Q: The target is poly(A) polymerase from Lachnospiraceae, possibly a single domain of it: MKLKKNINVQAFLETVKKCDGNVYFKTIEGDQLNLKSLLSQYILVSIIENRELIRNGIIEYSMEADAPMLAQFLE

The starting antibody Fv, numbered sequentially along each chain, is: VH: QVQLVQSGAEVKKPGASVKVSCKAFGYTFTDYVDHWVRQAPGQGLEWVGWILDLANNARYAQKFQGRVTMTRDTSISTAYMELSRLRSDDTAVYYCARDNVDGDDSYFDYWGQGTMVTVSS VL: DIQMTQSPSSVSASVGDRVTIACQASQSISKDLNWYQQRPGKAPQLLIYKASTLASGVPSRFSGSGSGTDFTLTINSLQPEDFATYYCQQYFSLILTFGGGTKLEIK

Here is the predicted structure of the unmutated complex.
């Protein structure tokens, strides 16, 4: 799944912190950020203005129970 | 021995800019996030913003947005904070701090000595 | 932004007293709260992180507790060197905020 355009990134990352499972951001080049990691959250915020990288990236989550909270940010 | 050493005190007039430096010693500079925190005389701590190496843009507190720029020069392990269009209420001690982001925890385990910036007519 | 409210703004106590300082967040921050100690004329120093974990070298008379919105710092058996200002700071958001501080004065 992909991030919606123009999301509130801070609200998204705060929601990720409330999740029980892992939430990954994966780039087209194969890089992977576990967004439960604080350093990975800093990295995502630092690259968020790279529209092409963000548009081509995907969000994966390891726990189905987390899906309702994350749905508002995903397309 | 981890240490953060800041540039010396500055006296500025309203409308000027100031650029404060923070040189890191004793650790791998690129493994940490750099934060800036200020403290006006007799007042509390106020977070200014953070910067990470991967991008020149990090996050700033809303009140500084548009006036502050943070940069890092990894070749000399030095972080910079530049504040423009200074006014008298920008008079404060400015601290740099190292953010230890071990796992899911964040805390400032080492601080610079502070840089007094005085803005007066 | 997540607002952090400390109370009291100042407290006066005697050596040997137990002192409790409160910090309240405007929304749940889980346990993502730090405490700093700042002695007059000095940079702040880390005291406690993740609400309750003592930083290296911090005396055991200091303790932190809380989760969600309500947090406390407790000093059991106050010492003269504890005369300082104490700040809470949340890191639940990447837009960090400090509490207003609590000045601890020795009677």

A: All structures and changes in binding here are predictions, not measurements.

Q: What does light-chain Phe92→Lys do?

A: The predicted effect is strongly negative. The phenylalanine, in CDR-L3, lies against target Glu14, Lys17 and Lys18, with a backbone hydrogen bond to Lys17. With lysine there, the antibody cannot be placed reliably on the target. Losing the ring while adding positive charge beside the target's lysines is a likely cause.

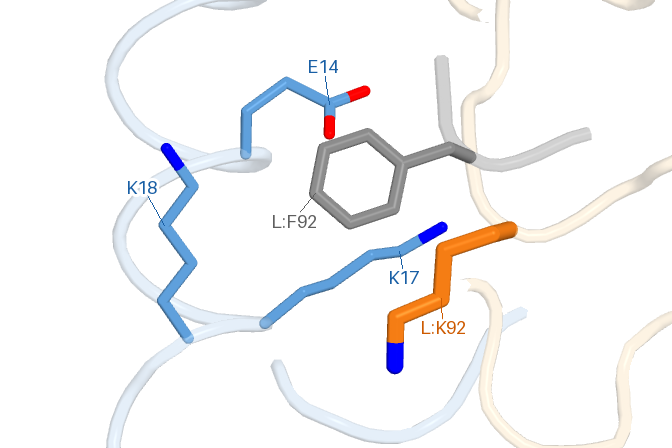
Light-chain Phe92→Lys, with the old side chain in gray, the new one in orange, and target Glu14, Lys17 and Lys18 in blue. In every panel, a dashed line is a polar contact in that particular model; the text counts only contacts that most of the models share.

Q: How does heavy-chain Asn57→Ser + Val101→Ile compare with the start?

A: Predicted binding is about the same, so neither substitution is kept. In CDR-H2, serine rests against target Ser46, which the asparagine only grazes. In CDR-H3, isoleucine keeps the valine's contacts with target Leu38 and Tyr42 but loses Leu39. Both swaps preserve the side chain's character, which may be why little changes.

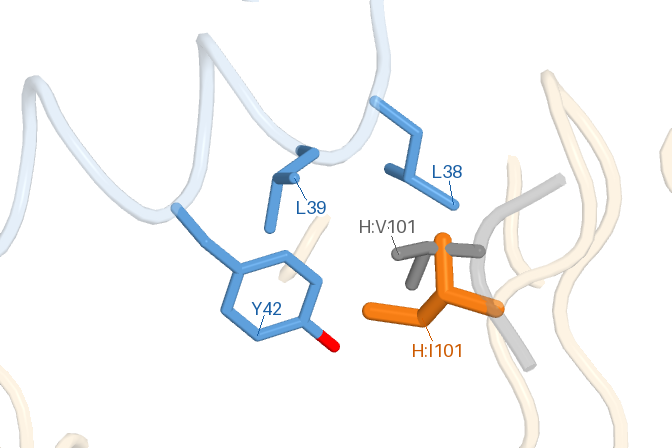
Heavy-chain Val101→Ile beside target Leu38, Leu39 and Tyr42.

Q: What about light-chain Ser30→Leu?

A: The modelled interaction gets stronger, and this design becomes the running best. The serine in CDR-L1 has no lasting contact, whereas leucine reaches target Lys17, probably lying along the hydrocarbon stretch of its side chain. Light-chain Tyr91 also gains contact with target Leu38.

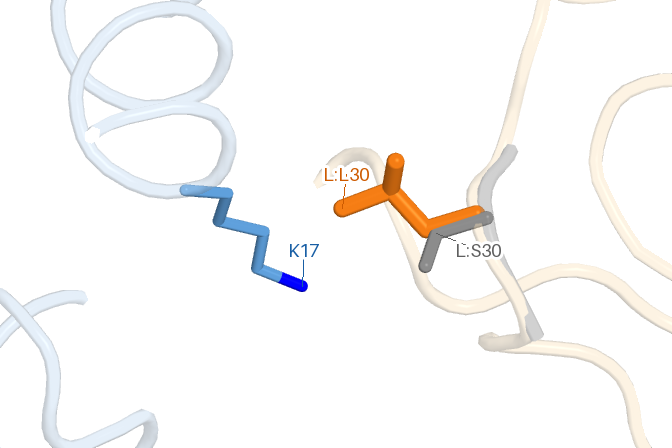
Light-chain Ser30→Leu next to target Lys17.

Q: And heavy-chain Asn57→Met + light-chain Phe92→Gln?

A: Predicted binding falls far below that of the running best. The old residues meet target Ser46 and the Glu14, Lys17 and Lys18 patch respectively, while the new design has no trustworthy bound arrangement. Losing the ring may matter again, but the methionine could share the blame.

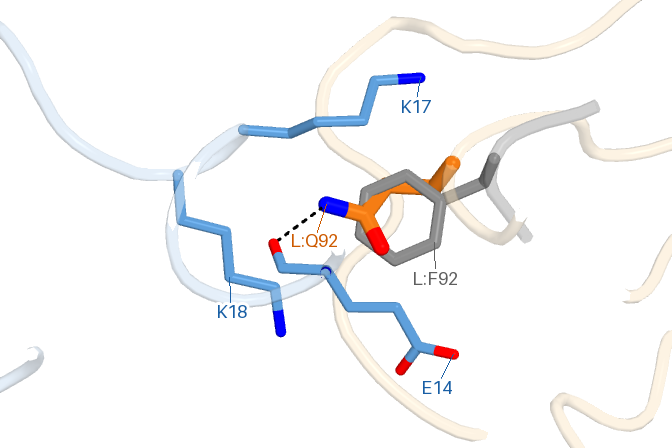
Light-chain Phe92→Gln with target Glu14, Lys17 and Lys18.

Q: What happens with light-chain Phe92→Tyr + Leu94→Thr?

A: The modelled interaction gets much weaker. Leu94, also in CDR-L3, normally covers target Gln41, Tyr42 and Val45, and threonine is shorter and more polar. Tyrosine keeps the ring at 92 but adds a hydroxyl. The resulting complex is too uncertain to show new contacts, and either substitution could be responsible.

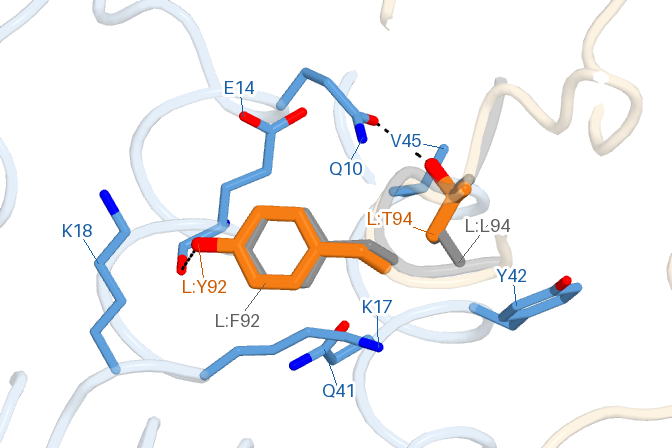
Light-chain Phe92→Tyr + Leu94→Thr among target residues including Glu14, Lys17, Lys18, Gln41, Tyr42 and Val45.

Q: How about light-chain Tyr91→Ile + Phe92→Arg?

A: This pair has a large negative predicted effect. In the running best, both aromatic residues make backbone hydrogen bonds to target Lys17, and Tyr91 also touches target Leu38. No dependable binding geometry emerges without them. Arginine may be repelled by the target's lysines, though its effect cannot be separated from the isoleucine's.

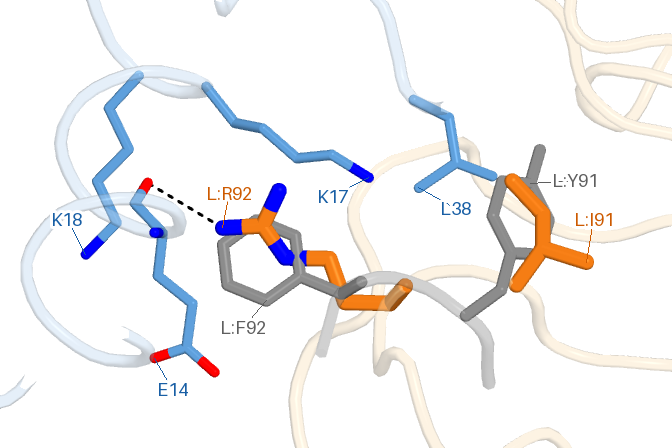
Light-chain Tyr91→Ile + Phe92→Arg near target Glu14, Lys17, Lys18 and Leu38.

Q: What comes of heavy-chain Val101→Ile + light-chain Ile95→Trp?

A: The predicted effect is positive, and both substitutions join the running best. Tryptophan in CDR-L3 keeps the contact with target Gln10 and extends to Val45, while heavy-chain Ile101 holds target Leu38 and Tyr42 but not Leu39. Light-chain Ser93 settles against target Glu14, and light-chain Tyr91 leaves target Leu38. The broad tryptophan ring is the likelier contributor, since Ile101 belongs to an earlier neutral pair, but neither is tested alone.

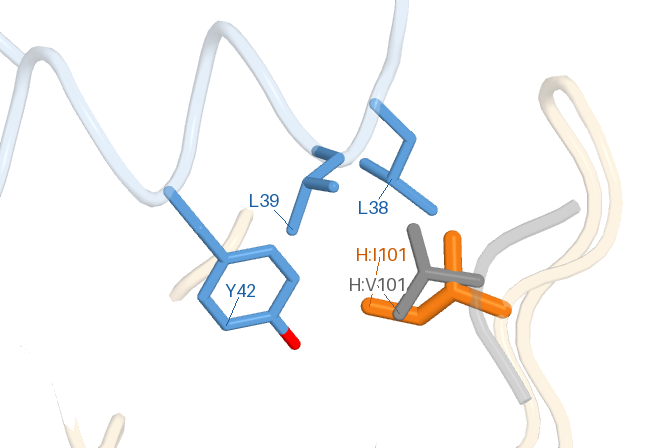
Heavy-chain Val101→Ile with target Leu38, Leu39 and Tyr42.

Q: What does heavy-chain Asn57→Ser do by itself?

A: The modelled interaction holds level, and asparagine stays. Either side chain sits against target Ser46. Heavy-chain Leu52 loses touch with target Ile43, and light-chain Gln27 loses its hydrogen bond to target Glu14, without evident cost.

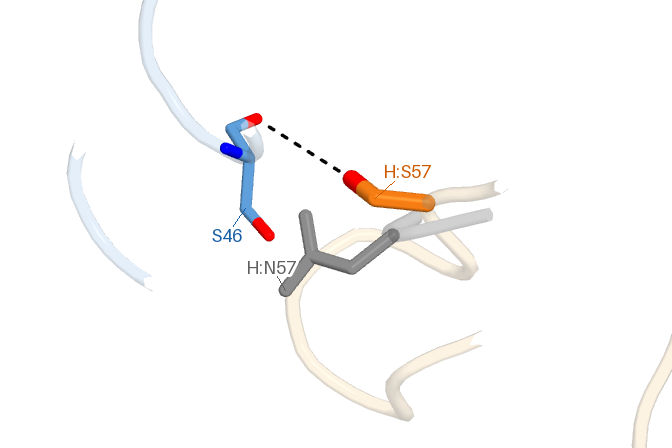
Heavy-chain Asn57→Ser beside target Ser46.

Q: And heavy-chain Asp34→Leu + Asp53→Ile?

A: Together they strengthen the modelled interaction, and both are carried forward. The contacts do not explain it. Neither position, in CDR-H1 and CDR-H2 respectively, steadily touches the target before or after. Some packing even disappears: heavy-chain Leu54 with target Ile43, and light-chain Ser93 and Leu94 with target Glu14 and Val45. Perhaps hydrophobic side chains support these loops better than charged aspartates, which are costly to bury.

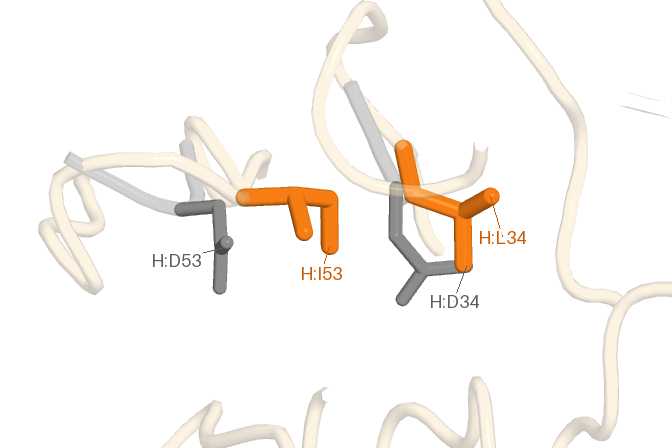
Heavy-chain Asp34→Leu + Asp53→Ile, with no target residue near enough to show.

Q: How does heavy-chain Asn57→Ser + Gly103→Ala fare?

A: The predicted effect is neutral, so the running best stands. Position 57 still meets target Ser46, and alanine in CDR-H3 retains the glycine's hydrogen bond with target Leu38. That bond joins backbone to backbone, which may explain why an added methyl makes little difference.

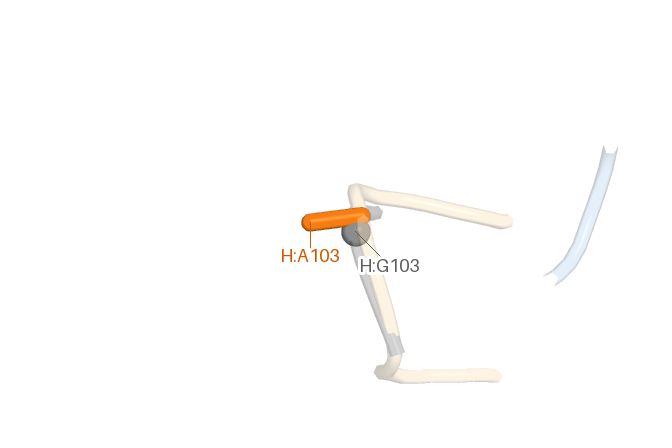
Heavy-chain Gly103→Ala, with no target residue close enough to be drawn.

Q: What about heavy-chain Asp104→Glu + light-chain Trp95→Pro?

A: The modelled interaction becomes far weaker. Glutamate in CDR-H3 leans on target Lys36, which aspartate only brushes, but proline keeps none of the tryptophan's contact with target Gln10 and Val45. Neighbouring light-chain Leu94 also loses target Gln41, and new contacts elsewhere do not compensate. Removing the large ring and constraining the loop with proline is a plausible cause, although the pair leaves that unproven.

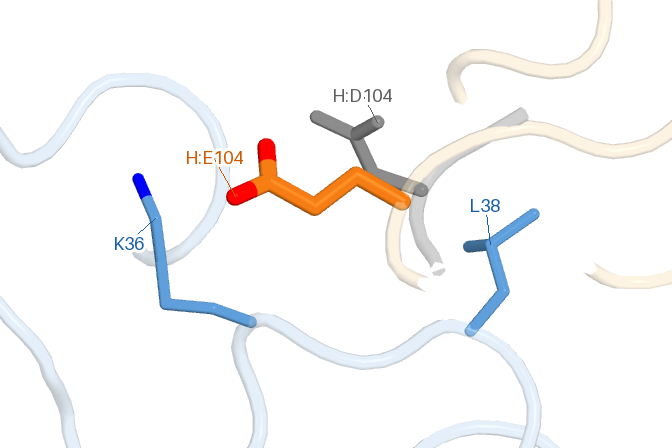
Heavy-chain Asp104→Glu near target Lys36 and Leu38.

Q: What follows from heavy-chain Trp50→Met + light-chain Phe92→Asn?

A: The predicted effect is sharply negative. Trp50 in CDR-H2 spans target Tyr42 and Val45, whereas methionine reaches only Tyr42. Asparagine still touches target Lys17, but gives up Glu14, Lys18 and the backbone hydrogen bond. Contacts shift elsewhere too, including loss of the bond between heavy-chain Gly103 and target Leu38. Both smaller side chains seem to leave uncovered some surface that the rings fill.

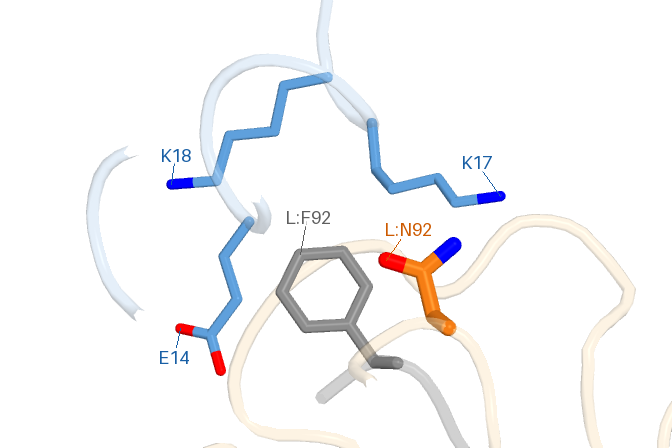
Light-chain Phe92→Asn beside target Glu14, Lys17 and Lys18.

Q: And light-chain Leu94→Ile + Leu96→Thr?

A: Predicted binding hardly moves, and the pair is not adopted. Isoleucine, similar in size and hydrophobicity to leucine, preserves the contacts with target Gln41 and Tyr42. Threonine loses only a glancing touch on that tyrosine. The backbone hydrogen bonds from light-chain Tyr91 and Phe92 to target Lys17 also vanish, suggesting that Phe92 matters more for its ring than for that bond.

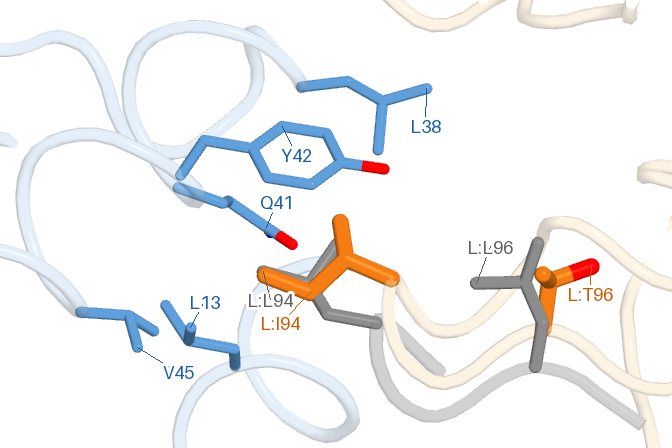
Light-chain Leu94→Ile + Leu96→Thr with target Leu13, Leu38, Gln41, Tyr42 and Val45.

Q: What does light-chain Ser93→Asp + Trp95→Tyr do?

A: It weakens the modelled interaction. Serine hydrogen-bonds to target Gln10 and Glu14, while aspartate loses those bonds and puts a negative charge against the glutamate. Tyrosine reaches target Gln10 but not Val45, which light-chain Leu94 picks up, and light-chain Phe92 slips off target Lys18. Charge repulsion and the smaller ring could each contribute.

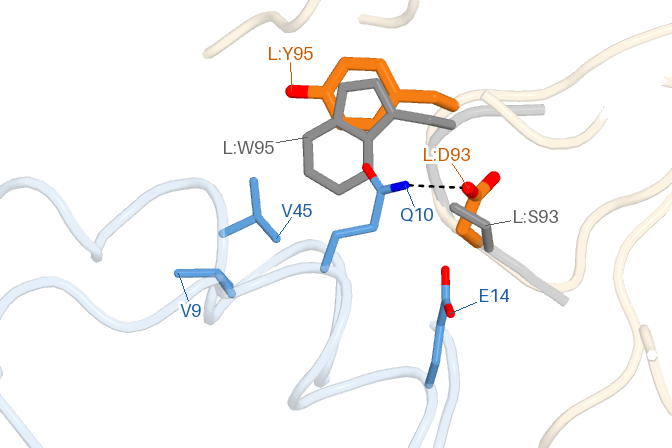
Light-chain Ser93→Asp + Trp95→Tyr near target Val9, Gln10, Glu14 and Val45.

Q: How does light-chain Phe92→Asn fare alone?

A: Its predicted effect is negative. Where the ring lies across target Glu14, Lys17 and Lys18, asparagine merely skims the first two. Since asparagine is uncharged, lost packing appears costly even without repulsion. The drop is smaller than when heavy-chain Trp50→Met accompanies it, implying that Trp50 makes its own contribution.

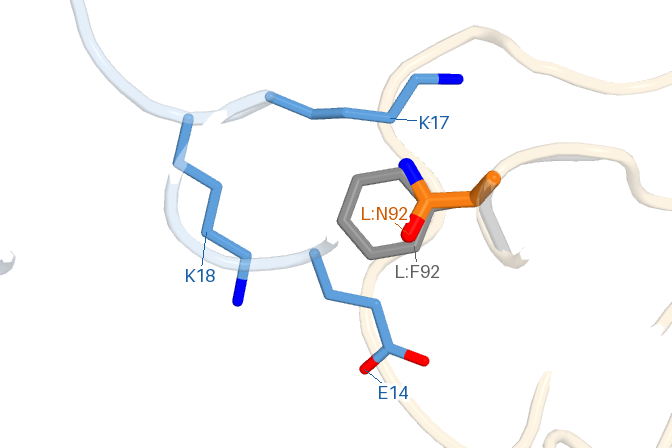
Light-chain Phe92→Asn with target Glu14, Lys17 and Lys18.

Q: What about heavy-chain Val33→Phe + light-chain Leu30→Trp?

A: A much weaker modelled interaction results. Phenylalanine in CDR-H1 meets target Tyr42 as valine does, but the hydrogen bonds from heavy-chain Asp99 to target Tyr42 and from heavy-chain Gly103 to target Leu38 are lost. Leu30 only grazes target Lys17 in the running best, and tryptophan adds equally faint contacts with target Lys18, Cys19 and Lys36. Extra bulk at either site may push the interface out of register.

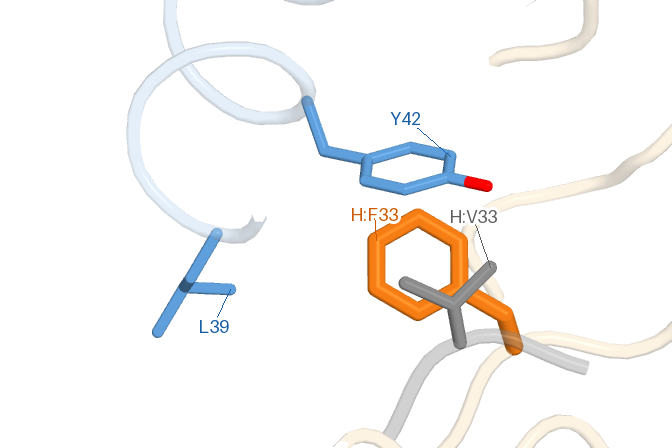
Heavy-chain Val33→Phe beside target Leu39 and Tyr42.

Q: And heavy-chain Asp104→Thr?

A: There is no appreciable predicted change, so aspartate remains. Both residues lie at the fringe of target Lys36 and Leu38, which suggests that a negative charge here contributes little.

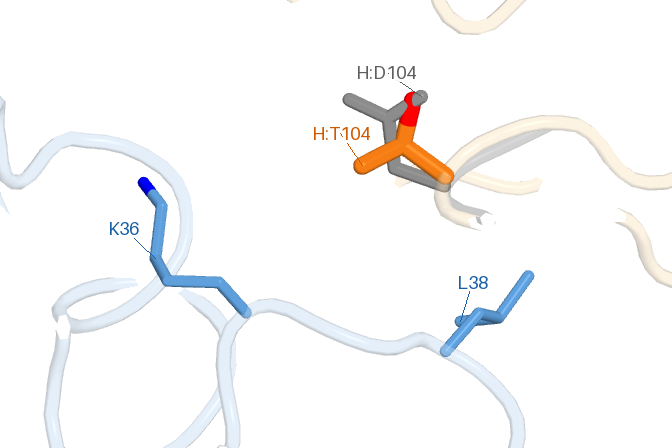
Heavy-chain Asp104→Thr near target Lys36 and Leu38.

Q: What happens with light-chain Asp32→Glu?

A: The modelled interaction is about as strong as before, and the running best is unchanged. Either acid in CDR-L1 forms a salt bridge with target Lys17. The longer glutamate also lies against that lysine, with no clear benefit.

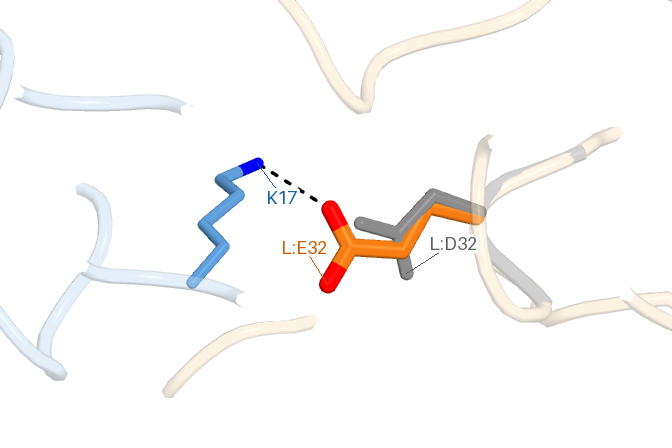
Light-chain Asp32→Glu next to target Lys17.

Q: Which design is best overall?

A: It is the one carrying heavy-chain Asp34→Leu + Asp53→Ile + Val101→Ile and light-chain Ser30→Leu + Ile95→Trp. Its predicted binding is far stronger than the start's, and its interface is modelled with confidence. Its sequence is: VH: QVQLVQSGAEVKKPGASVKVSCKAFGYTFTDYVLHWVRQAPGQGLEWVGWILILANNARYAQKFQGRVTMTRDTSISTAYMELSRLRSDDTAVYYCARDNIDGDDSYFDYWGQGTMVTVSS VL: DIQMTQSPSSVSASVGDRVTIACQASQSILKDLNWYQQRPGKAPQLLIYKASTLASGVPSRFSGSGSGTDFTLTINSLQPEDFATYYCQQYFSLWLTFGGGTKLEIK

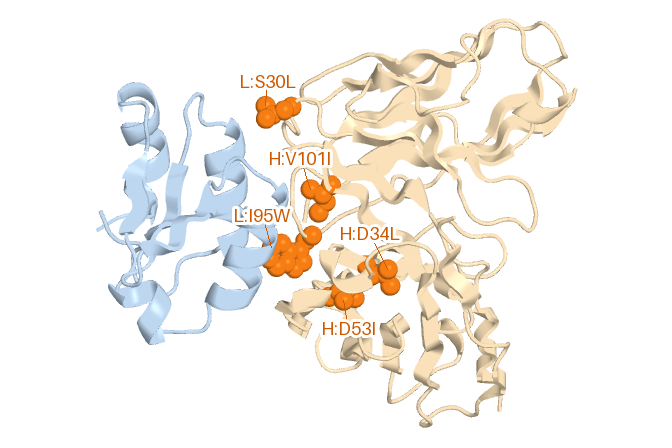
The whole final complex, with the target in pale blue, the antibody in pale orange and the side chains that differ from the start as orange spheres.

Q: What does this target want from a binder?

A: The predictions favor covering two helical patches. At target Glu14, Lys17 and Lys18, they prefer phenylalanine at light-chain 92 and leucine over serine at light-chain 30. Either acid at light-chain 32 can pair with target Lys17, and light-chain Ser93 offers uncharged hydrogen bonds to target Gln10 and Glu14.

The other patch centres on target Tyr42, which is surrounded by heavy-chain Val33, Trp50, Leu52 and Ile101 and light-chain Leu94, and hydrogen-bonded by heavy-chain Asp99. Similar aliphatic side chains appear interchangeable at heavy-chain 101 and light-chain 94. The favored designs link the patches through light-chain Trp95, reaching target Gln10 and Val45, and have hydrophobic residues at heavy-chain 34 and 53, though that evidence comes from paired substitutions. Heavy-chain 57 and 104 tolerate small polar replacements.

The predictions argue most directly against a positive or small polar residue at light-chain 92. With less certainty about each individual substitution, they also disfavor an acid beside target Glu14, replacing the tryptophan at heavy-chain 50 or light-chain 95, and bulky rings at heavy-chain 33 and light-chain 30.